# Designing a minibinder against a GNAT family acetyltransferase

The target is the acetyltransferase (GNAT) family protein from *Hydrogenispora ethanolica*.

Target sequence: MEMAITIRPENESDYQAVENLTREAFWDLYQPGCVEHLLAHKLRKVQAFLAELDYVAERDHQIVGNIMYSKAKISDENGNAHEVITFGPLSVLPSHQKEGVGSALIHHTKKLAAEMGIRRS

Starting minibinder: RDRLLTVQVGELVFRVVLDPNGRVEEAEPIDSPDYEAYAAYRDDDVLILRIRDRRSGEPLVFFVLPLN

Predicted starting complex, target first:
């Protein structure tokens, strides 16, 4: 029977696997070489990062996807400002792309953000 | 008429111009010459920014930001 995809919080034991995943997901996409895995490493440490929305997708005991969120501010020309949340990176192993992993990560974390009272994503 | 937005994510700050139809006309960094948006567009109610290092051209990050 096909194993279900589990979506759960990233923890420190996952960090290396997530960085490897990000490297594989973006390798060659923006030639030459991918640096998004280095950014994922750095993002966990910046003030704008939302650790409570840092989630992984797991199947067959393998991390196959990850999504990271940060706070953002959008201001218009009249000085009106809105705090929103943004995600990036969103990483899915090439072998699991187009299987709904990315959409499942987005759906789960948007629902969680709404339950936590965090405005829009 | 165009709409002017300032979008800030951490230390990344961009001036974004939307045309009267709500499409992205321009996305330029503000006071940060080290990076640029190499793709900036709107999909429904979200803004997509793909960011790269200006000197090396290496991609750094992308963001999906709600506009409402």
């Amino acid at each position: 029977m096909e194993m279900a995809i589990t979506i759960r919080p990233e923890n420190e034991s996952d960090y290396q696997a997530v960085e490897n995943l990000t490297r594989e997901a973006f390798w060659d996409l923006y030639q030459p070489g991918c640096v998004e895995h280095l950014l994922a490493h750095k993002l966990r440490k910046v003030q704008a990062f939302l650790a409570e929305l840092d989630y992984v997708a797991e199947r067959d005991h393998q991390i196959v996807g990850n999504i990271m969120y940060s706070k953002a501010k959008i201001s218009d020309e009249n000085g009106n400002a809105h705090e929103v949340i943004t995600f990036g990176p969103l990483s899915v192993l090439p072998s699991h792309q187009k299987e709904g992993v990315g959409s499942a990560l987005i759906h789960h974390t948007k629902k969680l953000a709404a339950e936590m009272g965090i405005r829009r994503s | 008429r165009d709409r002017l937005l300032t979008v800030q994510v951490g230390e990344l700050v961009f001036r974004v111009v939307l045309d009267p139809n709500g499409r992205v006309e321009e996305a330029e960094p503000i006071d940060s010459p080290d990076y640029e948006a190499y793709a900036a567009y709107r999909d429904d109610d979200v803004l997509i920014l793909r960011i790269r290092d200006r000197r090396s051209g290496e991609p750094l990050v992308f963001f999906v930001l709600p506009l409402n």

Every structure and every binding effect in this talk was computed, not measured in a laboratory.

## The first strand and its neighbours

The first candidate combined two replacements in the starting design: glutamine 8 to leucine, in the binder's first strand, and tyrosine 38 to arginine, in its fourth. Together they were predicted to be strongly harmful, so the starting design remained the current lead. Before the change, Gln8 paired backbone to backbone with the target's Lys73, and the binder's Tyr38 lay against the target's Tyr30. Afterwards the model could not place the binder with confidence, so there are no new contacts to read. One possible reason is that leucine offers a greasy side chain beside a charged lysine, but the pair cannot be separated.

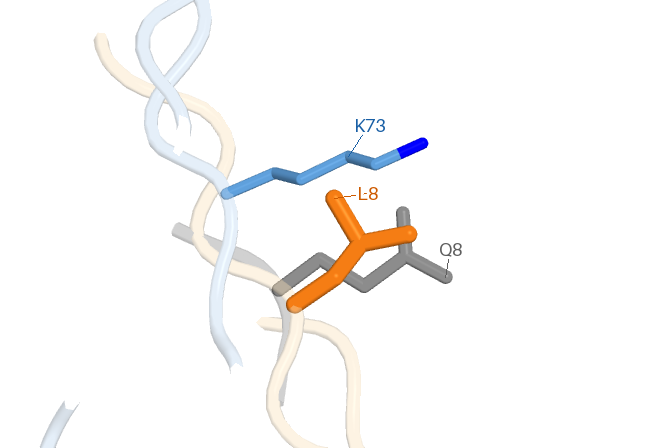
Close-up of glutamine 8 to leucine beside the target's Lys73, with the old side chain in gray, the new one in orange and the target in blue. Dashes in these pictures mark polar contacts in a single prediction; the text follows the consensus of the predictions, so the two can differ.

The next candidate, again built on the starting design, carried valine 7 to tyrosine in the first strand, with proline 59 to glutamine and leucine 65 to arginine in the sixth. The modelled interface deteriorated badly, and the lead stood. In the starting design, Val7 rested on the target's Ile74, Pro59 on Tyr30 and Leu65 on Thr86. No trustworthy placement came back for the new version, so what replaced those contacts is unknown. Arginine 65 put a charge where a nonpolar side chain had been, which may have contributed, though any of the three could be responsible.

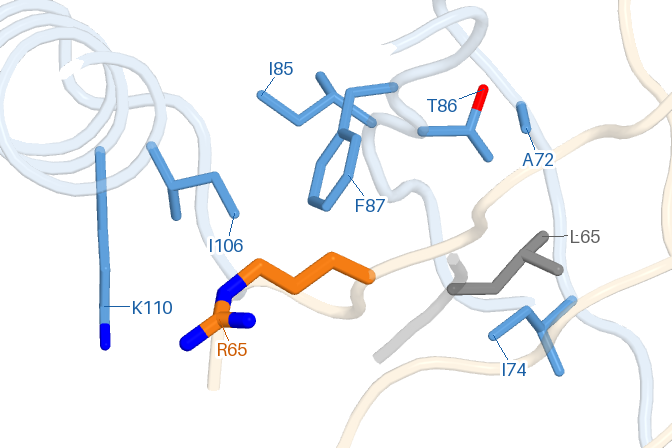
Close-up of leucine 65 to arginine, with the target's Ala72, Ile74, Ile85, Thr86, Phe87, Ile106 and Lys110.

## The sixth strand and the Tyr30 to Val35 loop

Back on the starting design, the next candidate joined glutamine 8 to glutamate, in the first strand, with glutamate 58 to tyrosine, at the start of the sixth. This pair was predicted to be helpful, and it became the current lead. Residue 8 kept its backbone pairing with the target's Lys73. At position 58, glutamate had leaned on the target's Val35, while tyrosine made light contact with Gln31, Pro32 and Val35. The likely gain is chemical: glutamate's negative charge suits a neighbouring lysine. The share owed to Tyr58 remains open.

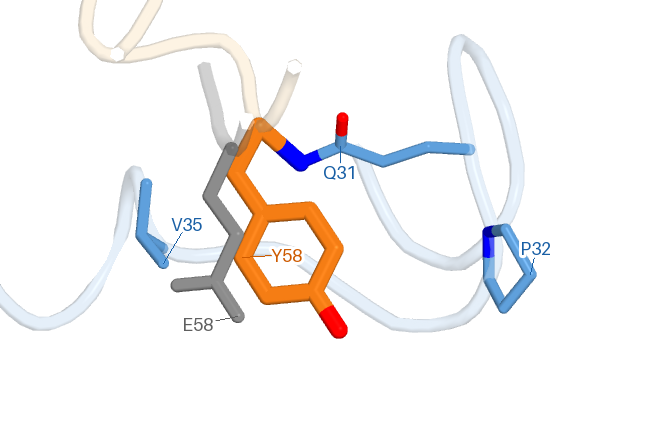
Close-up of glutamate 58 to tyrosine, with the target's Gln31, Pro32 and Val35.

On that lead, a candidate brought together tyrosine 38 to phenylalanine, in the fourth strand, and leucine 65 to methionine, in the sixth. It was predicted to be harmful and was set aside. Position 38 had no steady contact with the target before or after. Residue 65 moved from Thr86 to a backbone pairing with Ile85, and also touched Phe87 and Lys110. The whole binder shifted: Asp45 gained a salt bridge with the target's Lys110, but Val61 lost Gly88 and Pro89, and Phe63 lost Thr86. With gains and losses on both sides, the contacts do not explain the decline.

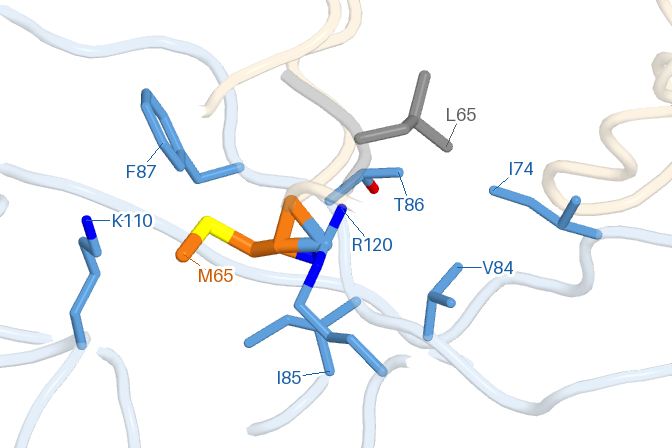
Close-up of leucine 65 to methionine, with the target's Ile74, Val84, Ile85, Thr86, Phe87, Lys110 and Arg120.

The next candidate replaced phenylalanine 63 with asparagine, in the sixth strand, and proline 66 with leucine, in the loop just after it. Here the modelled interface improved, and this version became the current lead. Phe63 had sat against the target's Thr86. Asn63 instead paired with Phe87 through its backbone, and its side chain formed a further hydrogen bond to Phe87's backbone. Residue 66 exchanged a contact with Val84 for faint ones with Ile74 and Arg119. The binder shifted again, bringing the salt bridge between its Asp45 and the target's Lys110, while Val64 lost a backbone hydrogen bond to Thr86. A plausible reason for the gain is that asparagine's polar side chain can hydrogen-bond to an exposed strand backbone, which phenylalanine's cannot. Leucine 66 may also have helped.

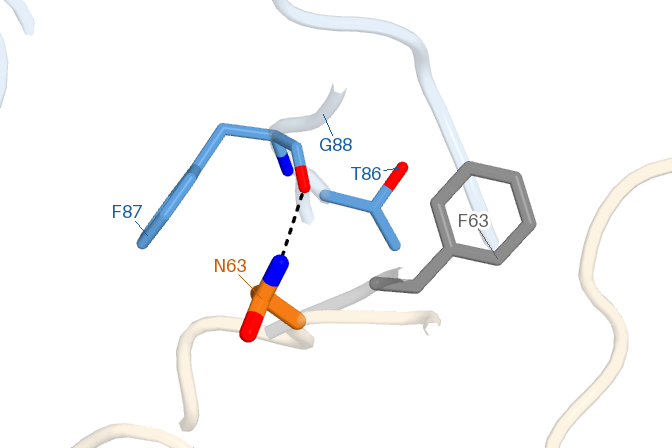
Close-up of phenylalanine 63 to asparagine, with the target's Thr86, Phe87 and Gly88.

Two more sixth-strand positions came next, on the new lead: proline 59 to phenylalanine and phenylalanine 62 to proline. The combination was predicted to be strongly harmful, and the lead did not change. Residue 59 left the target's Tyr30 for slight contact with Val35 and Leu39. Pro62 actually gained neighbours, Leu39, Gly88 and Pro89, where Phe62 had no steady ones. Elsewhere, Asp45 lost a salt bridge with the target's Arg119, and Tyr58 lost Gln31. Proline often disrupts strands because it restricts the backbone, and that may matter more here than the contacts it gained.

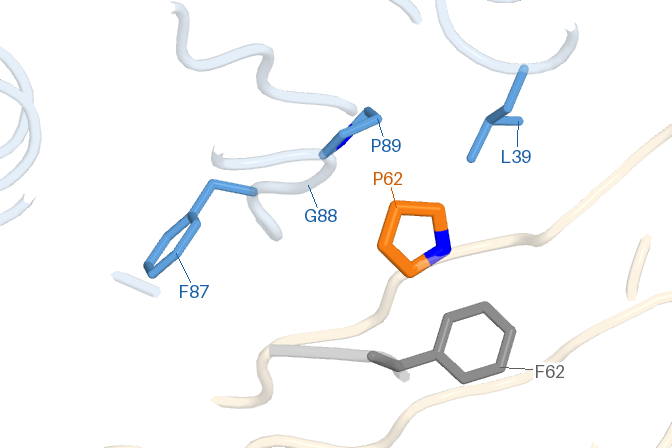
Close-up of phenylalanine 62 to proline, with the target's Leu39, Phe87, Gly88 and Pro89.

## The paired strands

Returning to the first strand, a candidate put valine in place of glutamate 8 and threonine in place of aspartate 44, a loop residue. It was predicted to be harmful, leaving the lead in place. In the lead, Glu8 held the target's Lys73 in three ways: backbone pairing, side-chain packing and a salt bridge. Val8 kept only the backbone pairing. Asp44's slight contact with Lys110 also vanished, as did the salt bridge between Asp45 and Arg119. The simplest inference is that an uncharged valine cannot replace glutamate's attraction to lysine, although the losses around the loop may have added to the effect.

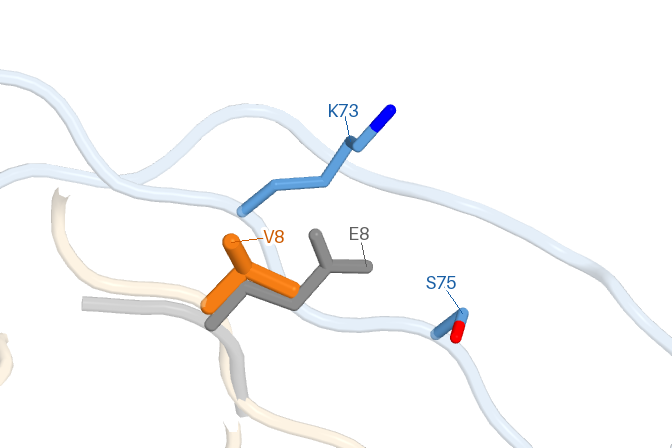
Close-up of glutamate 8 to valine, with the target's Lys73 and Ser75.

Then came three replacements in one candidate: threonine 6 to arginine and valine 7 to threonine in the first strand, and valine 64 to methionine in the sixth. The modelled interface deteriorated severely, and the lead was kept. Previously, Thr6 paired with the target's Ser75 through the backbone, Val7 lay on Ile74, and Val64 lay on Thr86. The model gave no reliable placement for the new binder. No contact can therefore explain the result, and none of the three can be singled out.

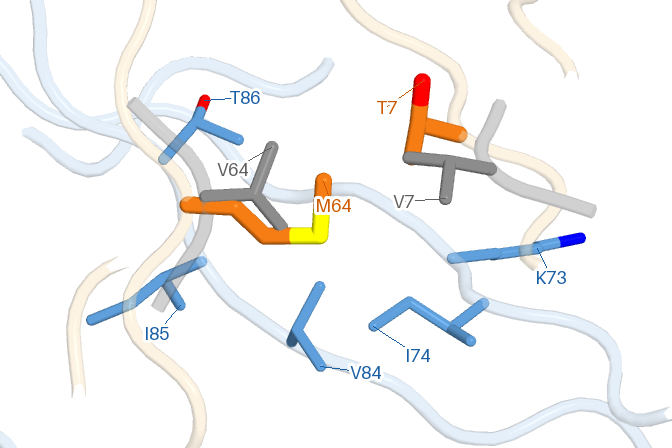
Close-up of valine 64 to methionine and valine 7 to threonine, with the target's Lys73, Ile74, Val84, Ile85 and Thr86.

Next, in adjacent positions of the sixth strand, asparagine 63 went to glutamine and valine 64 to leucine. This pair was predicted to be strongly harmful, so nothing was carried forward. Gln63 kept its backbone pairing and packing with the target's Phe87 and added a backbone hydrogen bond to Thr86, but the side-chain hydrogen bond to Phe87's backbone was gone. Leu64 spread slight contacts over Ala72, Val84, Ile85 and Thr86 in place of Val64's firmer hold on Thr86. Further away, Tyr58 lost its hydrogen bond to Val35's backbone. Glutamine has the same polar group as asparagine on a longer side chain, so length may be the difference, but leucine 64 could equally be to blame.

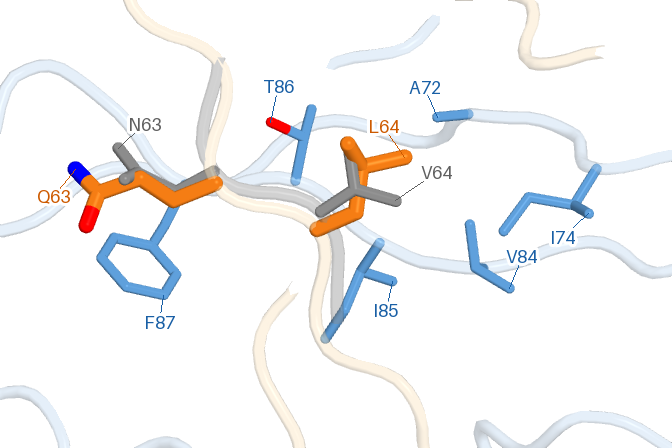
Close-up of asparagine 63 to glutamine and valine 64 to leucine, with the target's Ala72, Ile74, Val84, Ile85, Thr86 and Phe87.

Another three-part candidate followed: aspartate 53 to asparagine in the fifth strand, with proline 59 to phenylalanine and valine 61 to threonine in the sixth. It was predicted to be helpful and became the current lead. Position 53 had no steady contact either way. Phe59 stayed against the target's Tyr30, as Pro59 had, and Thr61 lightly met Phe87. Asn63 gained a backbone hydrogen bond to Thr86, whereas Asp45 lost its salt bridge with Arg119 and Tyr58 its hydrogen bond to Val35's backbone. An aromatic ring is a natural partner for a tyrosine, which may account for some of the gain, but the three replacements were never tested apart.

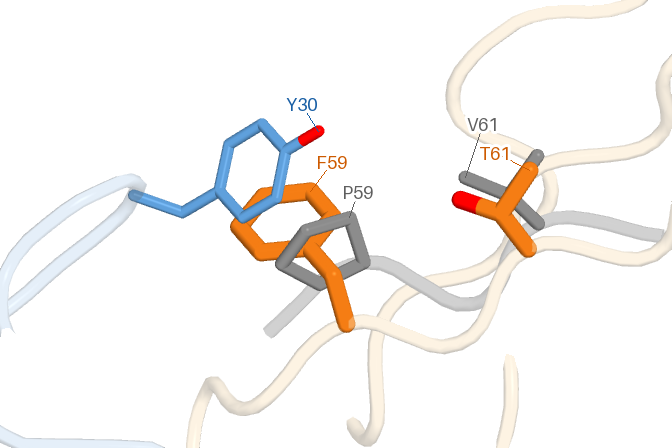
Close-up of proline 59 to phenylalanine and valine 61 to threonine, with the target's Tyr30.

## The Glu77 end and the Tyr30 end

On this lead, leucine 4 became threonine at the start of the first strand, and tyrosine 58 became glutamate, the residue found there in the starting design. The pair was predicted to be harmful, and the lead held. Thr4 kept Leu4's backbone pairing and packing with the target's Glu77. Position 58 changed more: Tyr58 had covered Gln31, Gly33, Cys34 and Val35, but Glu58 reached only Val35. Asn63 also lost its backbone hydrogen bond to Thr86, while Arg50 settled on Tyr30. The smaller, charged glutamate probably covers this loop less well than tyrosine.

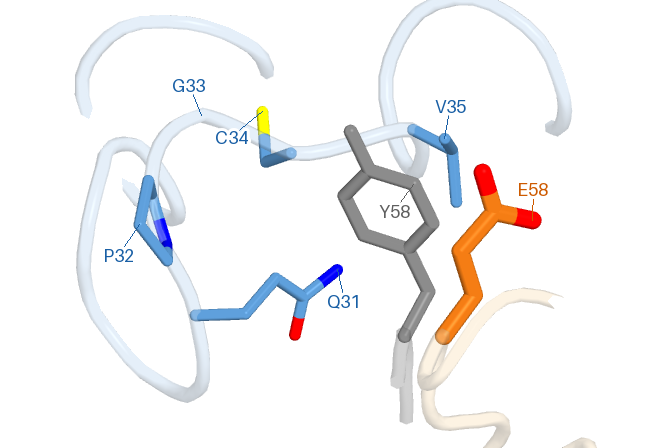
Close-up of tyrosine 58 to glutamate, with the target's Gln31, Pro32, Gly33, Cys34 and Val35.

Threonine 4 returned in the next candidate, alongside asparagine 21 to arginine, in a loop, and valine 46 to isoleucine, in the fifth strand. This set was predicted to be harmless, with no clear change either way, so the lead was retained. Thr4 kept its backbone pairing with the target's Glu77 and added a side-chain hydrogen bond to it. Position 21 touched nothing before or after, and Ile46 newly reached Phe87. Threonine's polar group may compensate for the greasy surface lost with leucine.

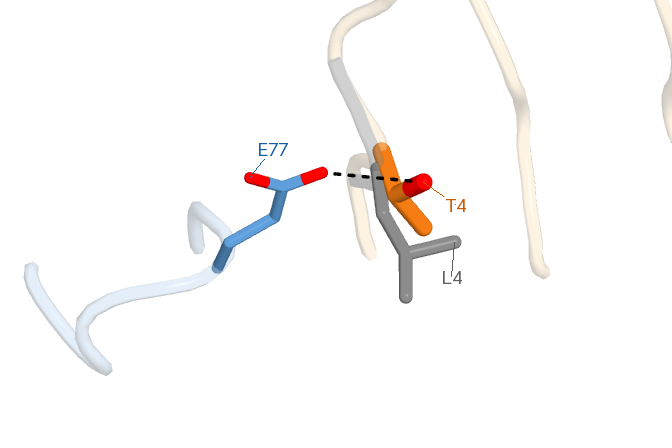
Close-up of leucine 4 to threonine beside the target's Glu77, in the candidate that also changed positions 21 and 46.

Threonine 4 appeared once more, now with serine 56 to threonine, in the loop before the sixth strand. Again the modelled interface was essentially unchanged, and the lead stayed. Thr4 still bonded to the target's Glu77 through both backbone and side chain. Residue 56 gave up a faint contact with Gln31, apparently at little cost.

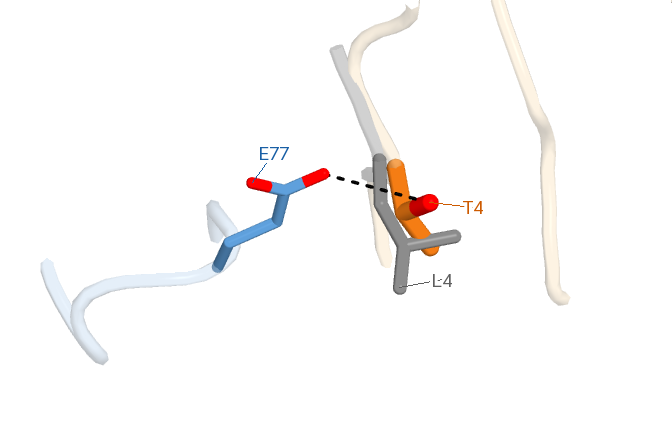
Close-up of leucine 4 to threonine beside the target's Glu77, in the candidate that also changed serine 56.

The following candidate changed three sixth-strand positions: tyrosine 58 to glutamate, leucine 60 to valine and phenylalanine 62 to proline. It was predicted to be strongly harmful. Glu58 once more kept only Val35 from the target loop that Tyr58 had covered. Val60 lost a slight contact with Leu39, and Pro62 had only faint contact with Phe87 and Gly88. Reduced coverage of the loop is one likely cost, but the three effects cannot be divided.

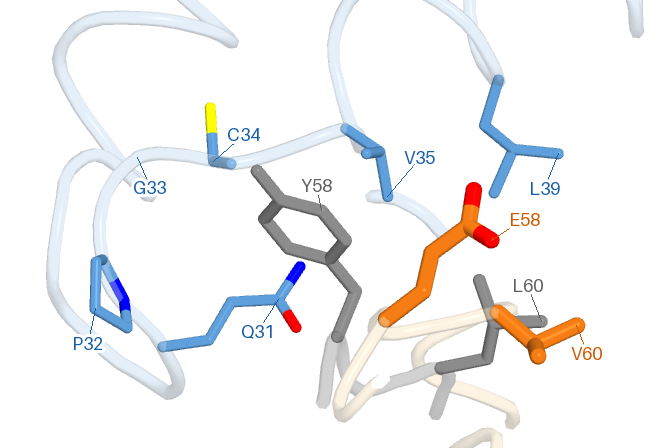
Close-up of tyrosine 58 to glutamate and leucine 60 to valine, with the target's Gln31, Pro32, Gly33, Cys34, Val35 and Leu39.

A simpler pairing came next: leucine 4 to threonine with phenylalanine 62 to proline. The modelled interface deteriorated sharply, and the lead was unchanged. Thr4 made its familiar bonds with the target's Glu77, while Pro62 kept a trace of contact with Phe87 and lost Thr86. Since threonine 4 had twice been part of harmless combinations, proline 62 is the likelier cause. So small a change in contacts does not explain so large a drop; proline's poor fit within strands might.

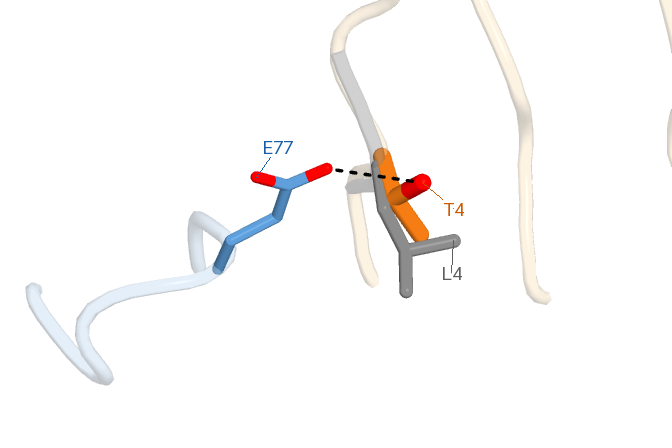
Close-up of leucine 4 to threonine beside the target's Glu77, in the candidate that also changed phenylalanine 62.

The last candidate paired arginine 50 to leucine, in the fifth strand, with serine 56 to proline, in the following loop. It was predicted to be strongly harmful, so the lead survived. Leu50 sat more firmly on the target's Tyr30 than Arg50 had, and Val9 and Val64 both gained Thr86. Yet Tyr58 lost Gln31 and Cys34, and Asn63 lost its backbone hydrogen bond to Thr86. Proline's rigidity may have disturbed the neighbouring strand, but leucine 50 was never tested alone.

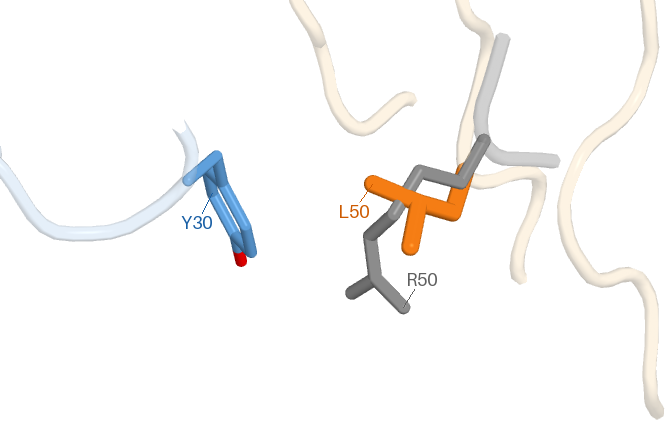
Close-up of arginine 50 to leucine, with the target's Tyr30.

The best design overall was therefore the one carrying glutamate 8, asparagine 53, tyrosine 58, phenylalanine 59, threonine 61, asparagine 63 and leucine 66. It was predicted to be far better than the starting design.

Final minibinder: RDRLLTVEVGELVFRVVLDPNGRVEEAEPIDSPDYEAYAAYRDDDVLILRIRNRRSGYFLTFNVLLLN

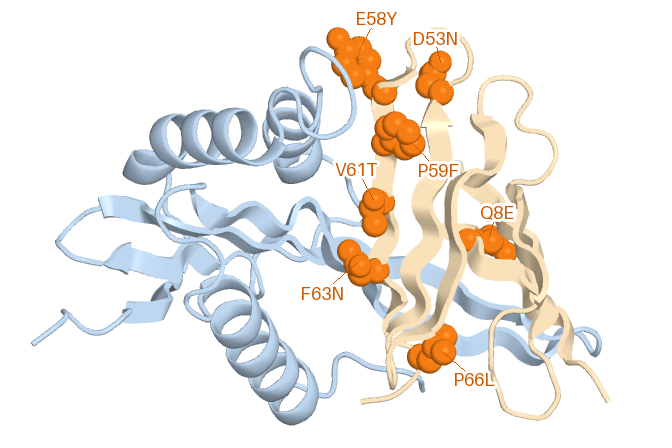
The whole final complex, with the target in pale blue, the binder in pale orange and the side chains that differ from the start shown as orange spheres.

## What this target wants from a binder

The predictions favor a binder whose first strand pairs with the target's Lys73 to Glu77 stretch. Position 8 wants a negative charge facing Lys73; both greasy replacements there came in harmful combinations. Position 4 is more forgiving, since leucine and threonine both held Glu77. Valine 7, against Ile74, is best kept, although its replacements were tested only in company.

In the sixth strand, position 58 favors a broad aromatic side chain over the Gln31 to Val35 loop, and both returns to glutamate accompanied a decline. Phenylalanine suits position 59 beside Tyr30, though it succeeded only in one of its two combinations. At position 63, asparagine is favored for its side-chain bond to Phe87's backbone; glutamine fared badly, but alongside a change at 64. Keeping valine 64 and leucine 65 is the cautious choice.

The clearest thing to avoid is proline at position 62, which was part of a large predicted loss every time it appeared. Proline 56 and leucine 50 deserve caution as a pair. The contributions of asparagine 53, threonine 61 and leucine 66 remain unresolved, because each arrived with other replacements.